# Mutational analysis of an antibody Fv designed against ribosomal protein uS10c

The target is small ribosomal subunit protein uS10c: MGIQKLRIALKAYETSLLNDSCTQIINAVETGGVKAIGPIPLPTKRRIYCVLRSPHVNKDAREHFEMRTHKKIIDVYKPTDDVMENLRKLDLAAGVDVEIKSL

The starting Fv, numbered sequentially along its heavy and light chains, is: VH: QVQLVQSGAEVKKPGSSVKVSCKASGGTSNDYFISWVRQAPGQGLEYLGEVYLLSGSTNYNKKFKGRVTITADKSTSTAYMELSSLRSEDTAVYYCARHELGKYPWDPDYDYWGQGTMVTVSS VL: DVVMTQSPLSLPVTLGQPASISCRSSQSLEDDLGIMGLNWFQQRPGQSPRRLIYKGSNRDSGVPDRFSGSGSGTDFTLKISRVEAEDVGVYYCMQDFYDPDTFGQGTKLEIK

In silico complex, binder last:
């Protein structure tokens, strides 16, 4: 039974790494002769971390760190077995998390 | 501006094959699909399969697997549908349709239909 | 195969009055982002089908704004706010989320 759509979700802390990885995926899909839709930007997740500089120092000297997780989705229209194999062989940069779902 | 012109009506005997053409004119890209849909007299619509014009990649409704062959010639922007081992129940109007999917989900998609080709399978 | 069930199958309407056509799918046609694989087609007598609505609620180019699509999951509706004489024909819903693409049985809209 064929898959009508495949959804590739990417997330990274670095937008440049995310965009480069999206380009690689789109190229791999289109080289395999299959239509790619996207990249579709998703809302950025933001986490704020509160870390004390020292346990022996004034608590008002706390530091706040902000980390943003950038996410994009690529939809692959009616993927073939060849495209699926090409996607499994991709060597994406460290720091990019990739999740693949079937519809 | 985009137009799909199909080949003319055909009368066929059971057990033979028919090949219907669909020529797309207008537009500037081969980044589209041609699908084939049929409609028996007084009946609804039924999907047969499709081809991605740019690559020639195909997808078939498994109901027709083994009898339907869809091909494309992107140099002439023409798709072909061949149905073999014809039966009387294959008598129908056969439509081609052009589907242009946007690069992004918020981009518009476009849909264009051919005029239909009547295929009659005499018993 | 995903089964698409339309109601009513025959819809007589007085000119200028609203019309509503229901379509139910055997599987959800909505993805994680709320994108829907439900389309509506119009086939006027003796003509090729014409897409009116795609992705659940988007009107195609050139489709009058009296046509609207709504719904989610497995239940979808096509509405015509004020029926005109040119709206006579058969209306089909169609899903393109699951292989193969499948159509509803059609709803014949007539002016009474």
């Amino acid at each position: 039974m064929g898959i009508q759509k495949l959804r590739i979700a990417l997330k990274a802390y670095e937008t440049s790494l995310l965009n480069d990885s999206c380009t690689q995926i789109i190229n791999a899909v289109e080289t395999g002769g299959v239509k790619a839709i996207g990249p579709i930007p998703l809302p950025t997740k933001r986490r704020i971390y509160c870390v004390l500089r020292s346990p022996h120092v004034n608590k008002d000297a706390r530091e706040h760190f902000e980390m943003r997780t950038h996410k994009k989705i690529i939809d692959v229209y009616k993927p073939t077995d060849d495209v699926m194999e090409n996607l499994r062989k991709l060597d994406l940069a460290a720091g990019v998390d990739v999740e693949i779902k079937s519809l | 501006q985009v137009q799909l012109v199909q080949s003319g009506a055909e009368v066929k005997k059971p057990g033979s094959s028919v090949k219907v053409s669909c020529k797309a004119s207008g537009g500037t890209s081969n980044d589209y699909f041609i699908s084939w849909v049929r409609q028996a007299p007084g009946q609804g619509l039924e999907y047969l399969g499709e081809v991605y014009l740019l690559s020639g990649s195909t997808n078939y409704n498994k109901k027709f697997k083994g009898r339907v062959t869809i091909t494309a010639d992107k140099s002439t922007s023409t798709a072909y549908m061949e149905l073999s081992s014809l039966r009387s129940e294959d008598t129908a109007v056969y439509y081609c349709a052009r589907h242009e999917l946007g690069k992004y989900p918020w981009d518009p998609d476009y849909d264009y239909w051919g005029q239909g080709t009547m295929v009659t399978v005499s018993s | 195969d995903v089964v698409m069930t339309q109601s009513p199958l025959s819809l007589p309407v007085t000119l200028g009055q609203p019309a509503s056509i229901s379509c139910r799918s055997s599987q959800s046609l909505e993805d994680d982002l709320g994108i829907m694989g439900l389309n509506w087609f119009q086939q006027r007598p003796g003509q090729s089908p014409r897409r009116l609505i795609y992705k659940g609620s988007n009107r195609d180019s050139g489709v009058p704004d009296r046509f609207s699509g709504s719904g989610s999951g497995t239940d979808f509706t096509l509405k015509i706010s004020r029926v005109e004489a040119e709206d006579v024909g058969v209306y089909y819903c169609m899903q393109d989320f699951y292989d193969p693409d499948t159509f509803g049985q059609g709803t014949k809209l007539e002016i009474k």

All structures and outcomes below are computed predictions, and real binding may differ.

## 1. Light D32E/L33Y

The light D32E/L33Y variant comes out far behind the starting design, the initial reference, in the prediction. In the reference CDR-L1, D32 forms a salt bridge with target K101, and L33 rests against target R7 and L42. The variant cannot be placed reliably on the target. Its larger side chains may fit poorly, but neither mutation can be blamed individually.

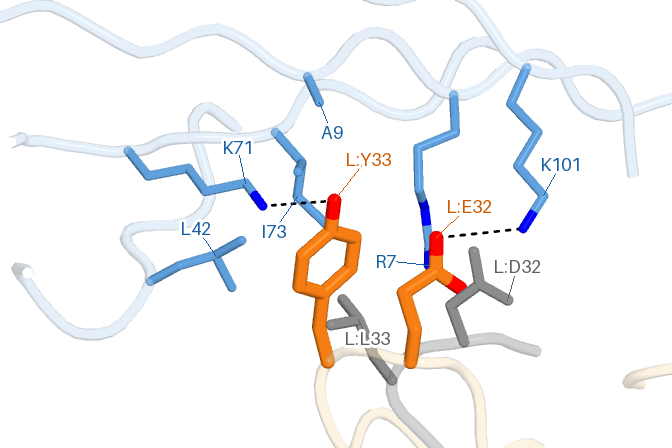
Light D32E/L33Y is shown with old side chains in gray, new ones in orange and target residues, including R7, L42 and K101, in blue. These views use one predicted model apiece and draw its polar contacts as dashes; the discussion ignores those that don't recur across predictions.

## 2. Light F97Y

With light F97Y, predicted binding is essentially unchanged. This CDR-L3 phenylalanine only grazes target Q4, K5 and L103. Tyrosine settles against L103, while heavy D31 loses its packing with target K35. The added hydroxyl seems tolerated without benefit, and the reference stands.

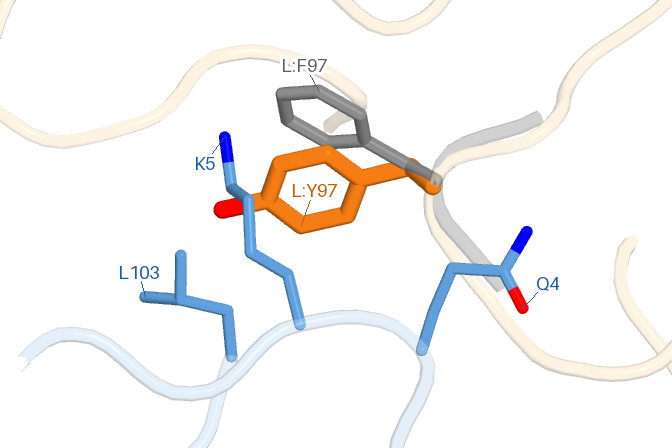
Light F97Y is shown with target Q4, K5 and L103.

## 3. Heavy K103F

Heavy K103F is predicted to impair binding severely. The CDR-H3 lysine makes a main-chain hydrogen bond to the backbone of target G38, whereas the variant has no dependable binding mode. Phenylalanine could make the same bond, so the cause may be its rigid bulk or the lost charge.

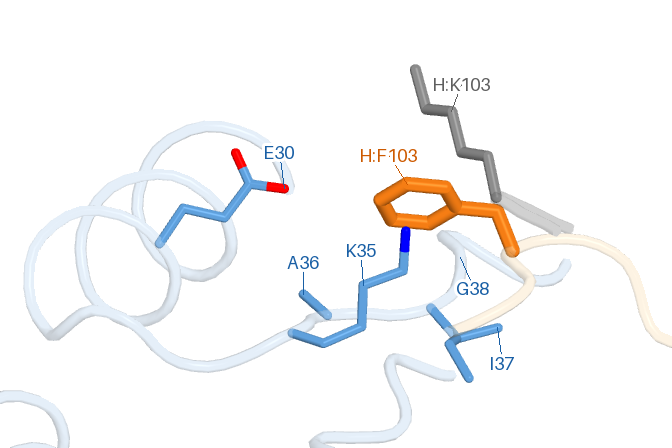
Heavy K103F is overlaid on the reference pose, near target E30 and K35 to G38.

## 4. Heavy S57T

Predicted binding is improved by heavy S57T, in CDR-H2. Serine only brushes target G33 and T80, but threonine hydrogen-bonds to the G33 backbone. Its branched side chain plausibly holds the hydroxyl in a better orientation. Elsewhere, heavy E50 gains a hydrogen bond to target Y77, and heavy D31 stops packing against target K35. This variant becomes the reference.

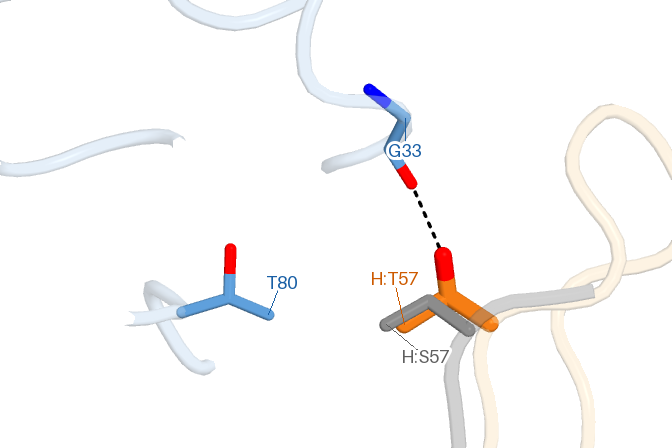
Heavy S57T is shown with target G33 and T80.

## 5. Heavy Y110N/light M36N

Heavy Y110N/light M36N comes out ahead in the prediction, and both mutations are retained. Neither position, in CDR-H3 and CDR-L1 respectively, touches the target consistently before or after.

The changes appear elsewhere in the heavy chain. E50 now packs against target Y77, L101 exchanges its backbone hydrogen bond to target K35 for packing, and Y104 leaves target G38 for I40. An indirect effect on loop shape is plausible, but the contributions of the two mutations cannot be separated.

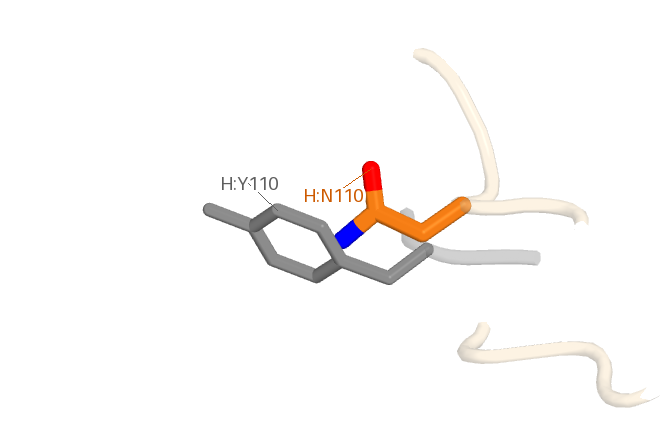
Heavy Y110N is shown, with no target residue near enough to draw.

## 6. Heavy K103R

Heavy K103R leaves predicted binding about the same and is not retained. In the current reference, the lysine merely skims target I37 and G38. Arginine restores the backbone hydrogen bond to G38 without evident gain. Set beside phenylalanine, it suggests that a flexible, positive side chain suits this position.

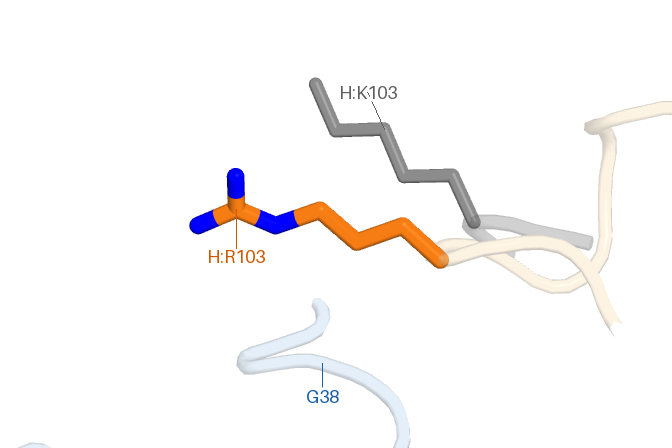
Heavy K103R is shown beside target G38.

## 7. Heavy F33E

Predicted binding is much weaker with heavy F33E. The CDR-H1 ring lies against target K35 and Y77, and its replacement leaves the complex poorly defined. Although glutamate could in principle pair with K35, the site appears to need a broad nonpolar face against the lysine's aliphatic stem and the tyrosine ring.

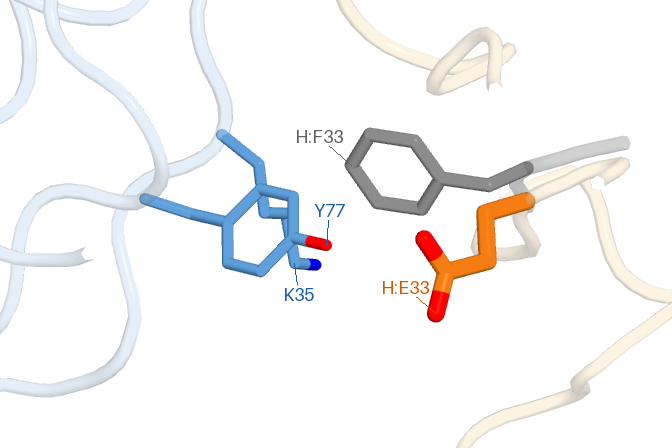
Heavy F33E is overlaid on the reference pose, with target K35 and Y77.

## 8. Heavy H99K

Heavy H99K is predicted to improve binding and joins the reference. The CDR-H3 histidine has no persistent target contact, whereas lysine hydrogen-bonds to target Y77. The longer, more flexible side chain probably brings a donor within reach of the tyrosine.

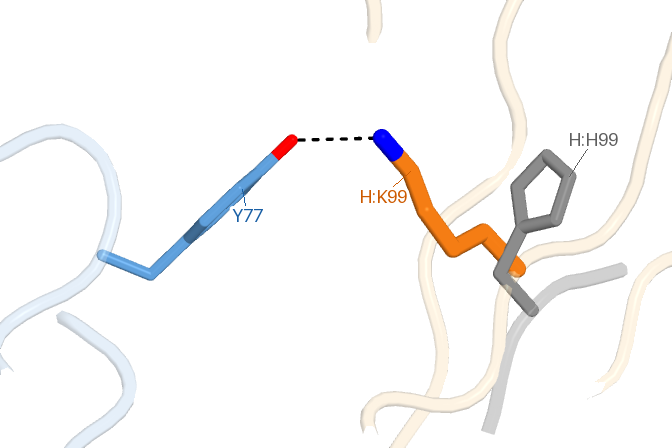
Heavy H99K is shown with target Y77.

## 9. Heavy L101I

The heavy L101I variant comes out level in the prediction, so leucine stays. Both isomers sit against target K35, I37 and Y77, suggesting that nonpolar bulk matters more than exact branching at this CDR-H3 position.

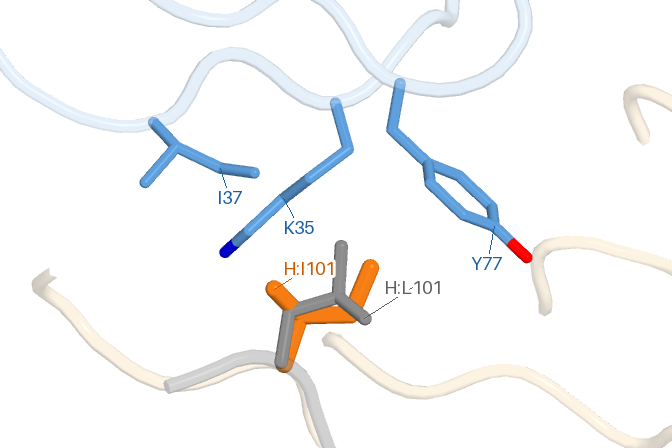
Heavy L101I is shown with target K35, I37 and Y77.

## 10. Heavy Y52G/light Y98P

With heavy Y52G/light Y98P, predicted binding is sharply reduced. In the reference, heavy Y52 of CDR-H2 leans on target K35, while light Y98 of CDR-L3 has only marginal contact with target Q4 and L103. The variant's placement is uncertain. Glycine removes a packing surface and proline constrains the backbone, so either or both could be responsible.

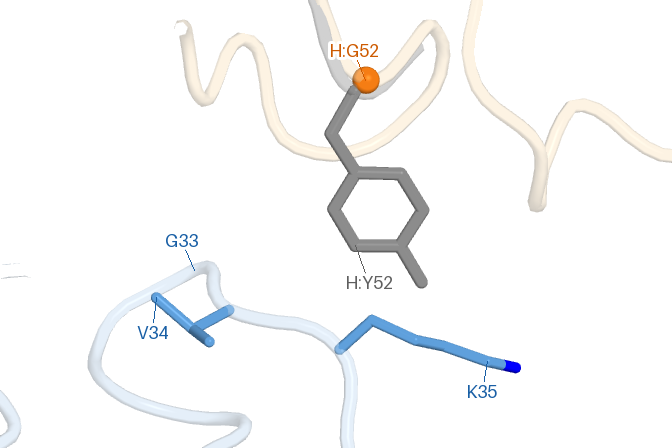
Heavy Y52G is overlaid on the reference pose, with target G33, V34 and K35.

## 11. Heavy Y104F

Heavy Y104F makes no appreciable difference to predicted binding, and the reference is kept. Either ring at this CDR-H3 position rests on target I40, so the hydroxyl appears dispensable.

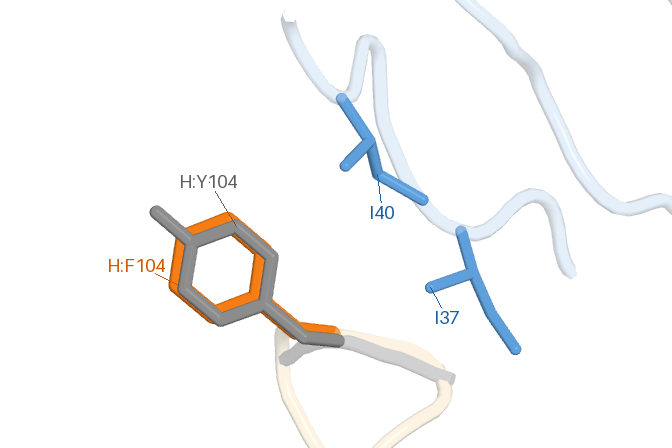
Heavy Y104F is shown with target I37 and I40.

## 12. Light D99P/P100V

For light D99P/P100V, in CDR-L3, predicted binding is effectively unchanged. Light D99 contacts target G2 and Q4 and forms a salt bridge with target K78. Proline packs along G2, I3 and Q4 and reaches K78 through a backbone hydrogen bond instead. Light position 100 makes no lasting contact in either form, and light D101 loses its hydrogen bond to target Q4. Gains and losses may cancel, and neither mutation is kept.

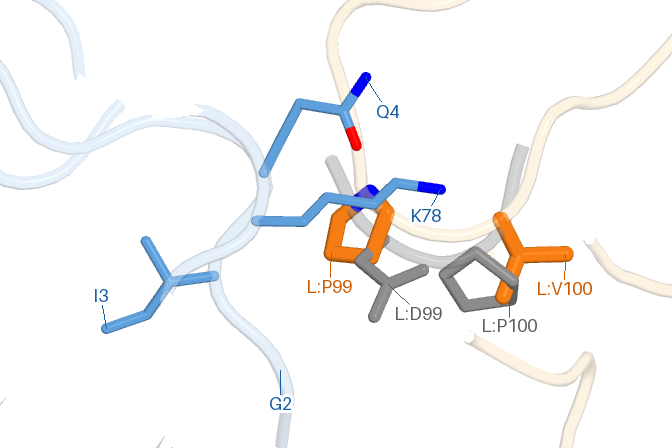
Light D99P/P100V is shown with target G2, I3, Q4 and K78.

## 13. Light F97S

Light F97S falls far behind in the prediction. In the current reference, the phenylalanine packs against target L103. With serine, the Fv shifts and this residue only grazes target K45. Since tyrosine is tolerated here, a large ring may help to hold the binding orientation.

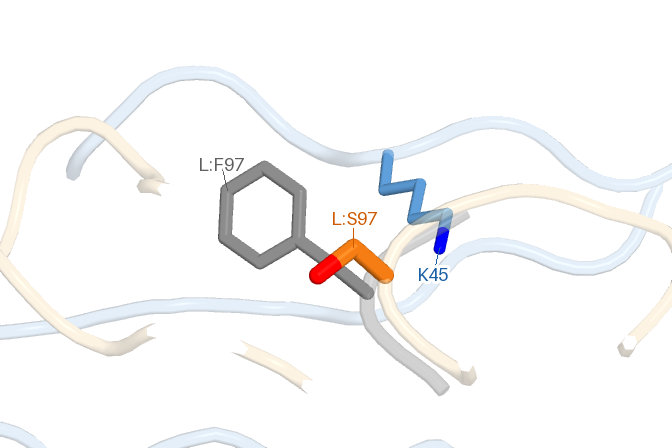
Light F97S is shown near target K45, with the reference binder overlaid on the new pose.

## 14. Heavy S55L

Heavy S55L greatly weakens predicted binding. The CDR-H2 serine lies against target G33 and hydrogen-bonds to its backbone. Leucine keeps the packing but loses the bond, and the Fv changes position. The exposed backbone of a glycine probably favors a small polar partner over a bulky nonpolar one.

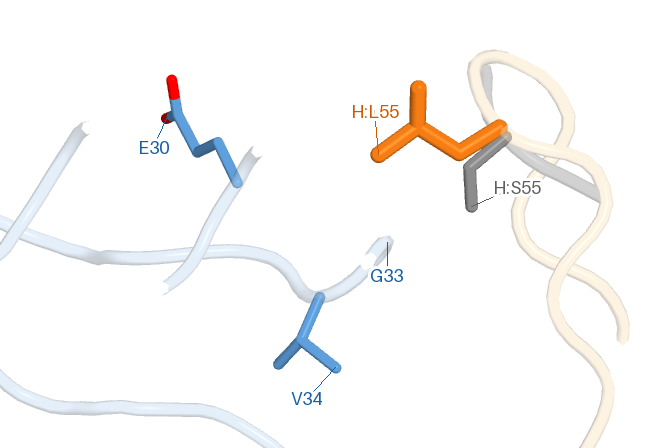
Heavy S55L is shown with target E30, G33 and V34.

## 15. Light D32W

Predicted binding holds roughly steady with light D32W, which is not adopted. Aspartate forms salt bridges with target R7 and K101. Tryptophan instead packs against both and against target L103, and hydrogen-bonds to the target S102 backbone. Light D31 gains packing with L103, and light F97 gains contact with target I3 and a backbone hydrogen bond with target Q4. In exchange, light D96 loses its bond to Q4, and light D99 its packing with target G2 and Q4.

Packing thus seems able to replace charge here, so the poor prediction for light D32E/L33Y is unlikely to reflect a strict need for aspartate.

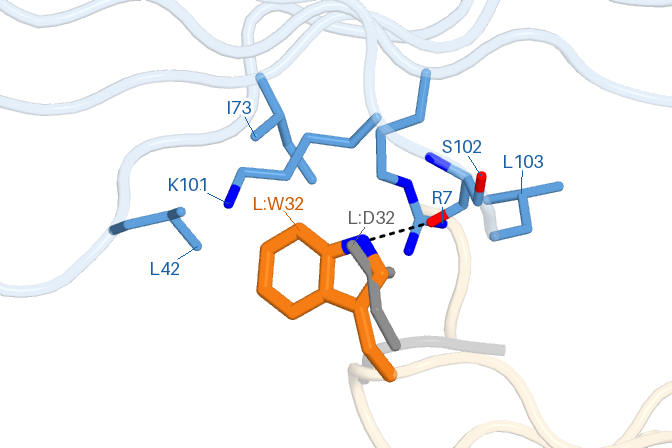
Light D32W is shown with target residues including R7, K101, S102 and L103.

## 16. Heavy Y104I/light Y98M

Heavy Y104I/light Y98M is predicted to impair binding drastically. In the reference, heavy Y104 covers target I40, and light Y98 lies at the fringe of target Q4 and L103. No reliable complex emerges for the variant. Heavy position 104 may need a ring, since phenylalanine is accepted. However, both variants that replace light Y98 fare badly, so that residue may matter despite its sparse contacts.

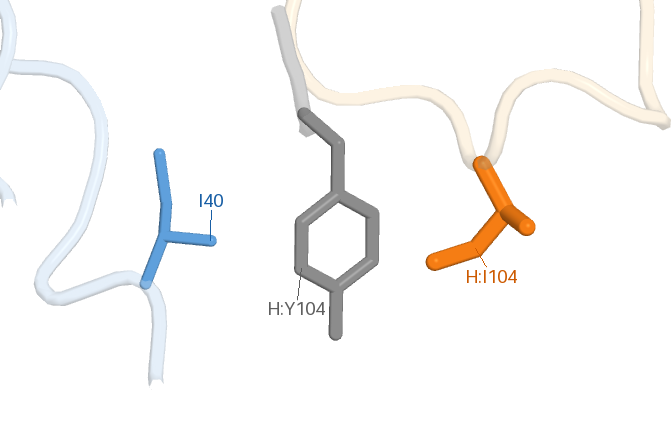
Heavy Y104I is overlaid on the reference pose, beside target I40.

## The final design and the target's preferences

The best design carries heavy S57T/H99K/Y110N and light M36N, and its predicted binding is much stronger than that of the starting Fv.

Its sequence is: VH: QVQLVQSGAEVKKPGSSVKVSCKASGGTSNDYFISWVRQAPGQGLEYLGEVYLLSGTTNYNKKFKGRVTITADKSTSTAYMELSSLRSEDTAVYYCARKELGKYPWDPDNDYWGQGTMVTVSS VL: DVVMTQSPLSLPVTLGQPASISCRSSQSLEDDLGINGLNWFQQRPGQSPRRLIYKGSNRDSGVPDRFSGSGSGTDFTLKISRVEAEDVGVYYCMQDFYDPDTFGQGTKLEIK

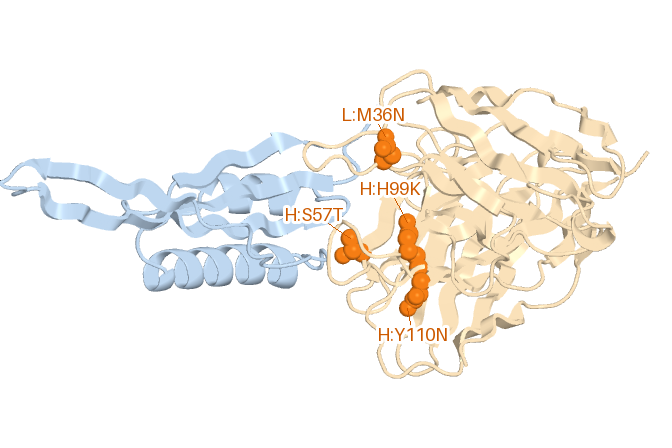
The final complex is shown with the target in pale blue, the binder in pale orange and the side chains that differ from the start as orange spheres.

In this confidently modelled interface, the predictions favor small hydroxyl-bearing residues, heavy S55 and T57, against the backbone of target G33. Around target K35, I37 and Y77, they favor an aromatic ring at heavy 33 and leucine or isoleucine at heavy 101, with heavy Y52 adding packing. Polar contacts surround this patch: heavy K99 reaches Y77, heavy D31 pairs with K35, and heavy E50 and light D99 pair with target K78.

Phenylalanine and tyrosine both serve at heavy 104, against target I40, and at light 97, against target L103. Acidic light D31 and D32 meet the basic patch of target R7 and K101, although tryptophan does about as well at light 32. Heavy 103 accepts lysine or arginine, and asparagines at heavy 110 and light 36 are favored as a pair, without steady target contact.

The predictions argue against an acid at heavy 33, leucine at heavy 55, phenylalanine at heavy 103 and serine at light 97. Light D32E/L33Y, heavy Y52G/light Y98P and heavy Y104I/light Y98M are disfavored as combinations. Overall, the predictions favor preserving the aromatic packing while adding hydrogen bonds from positions that previously made little contact.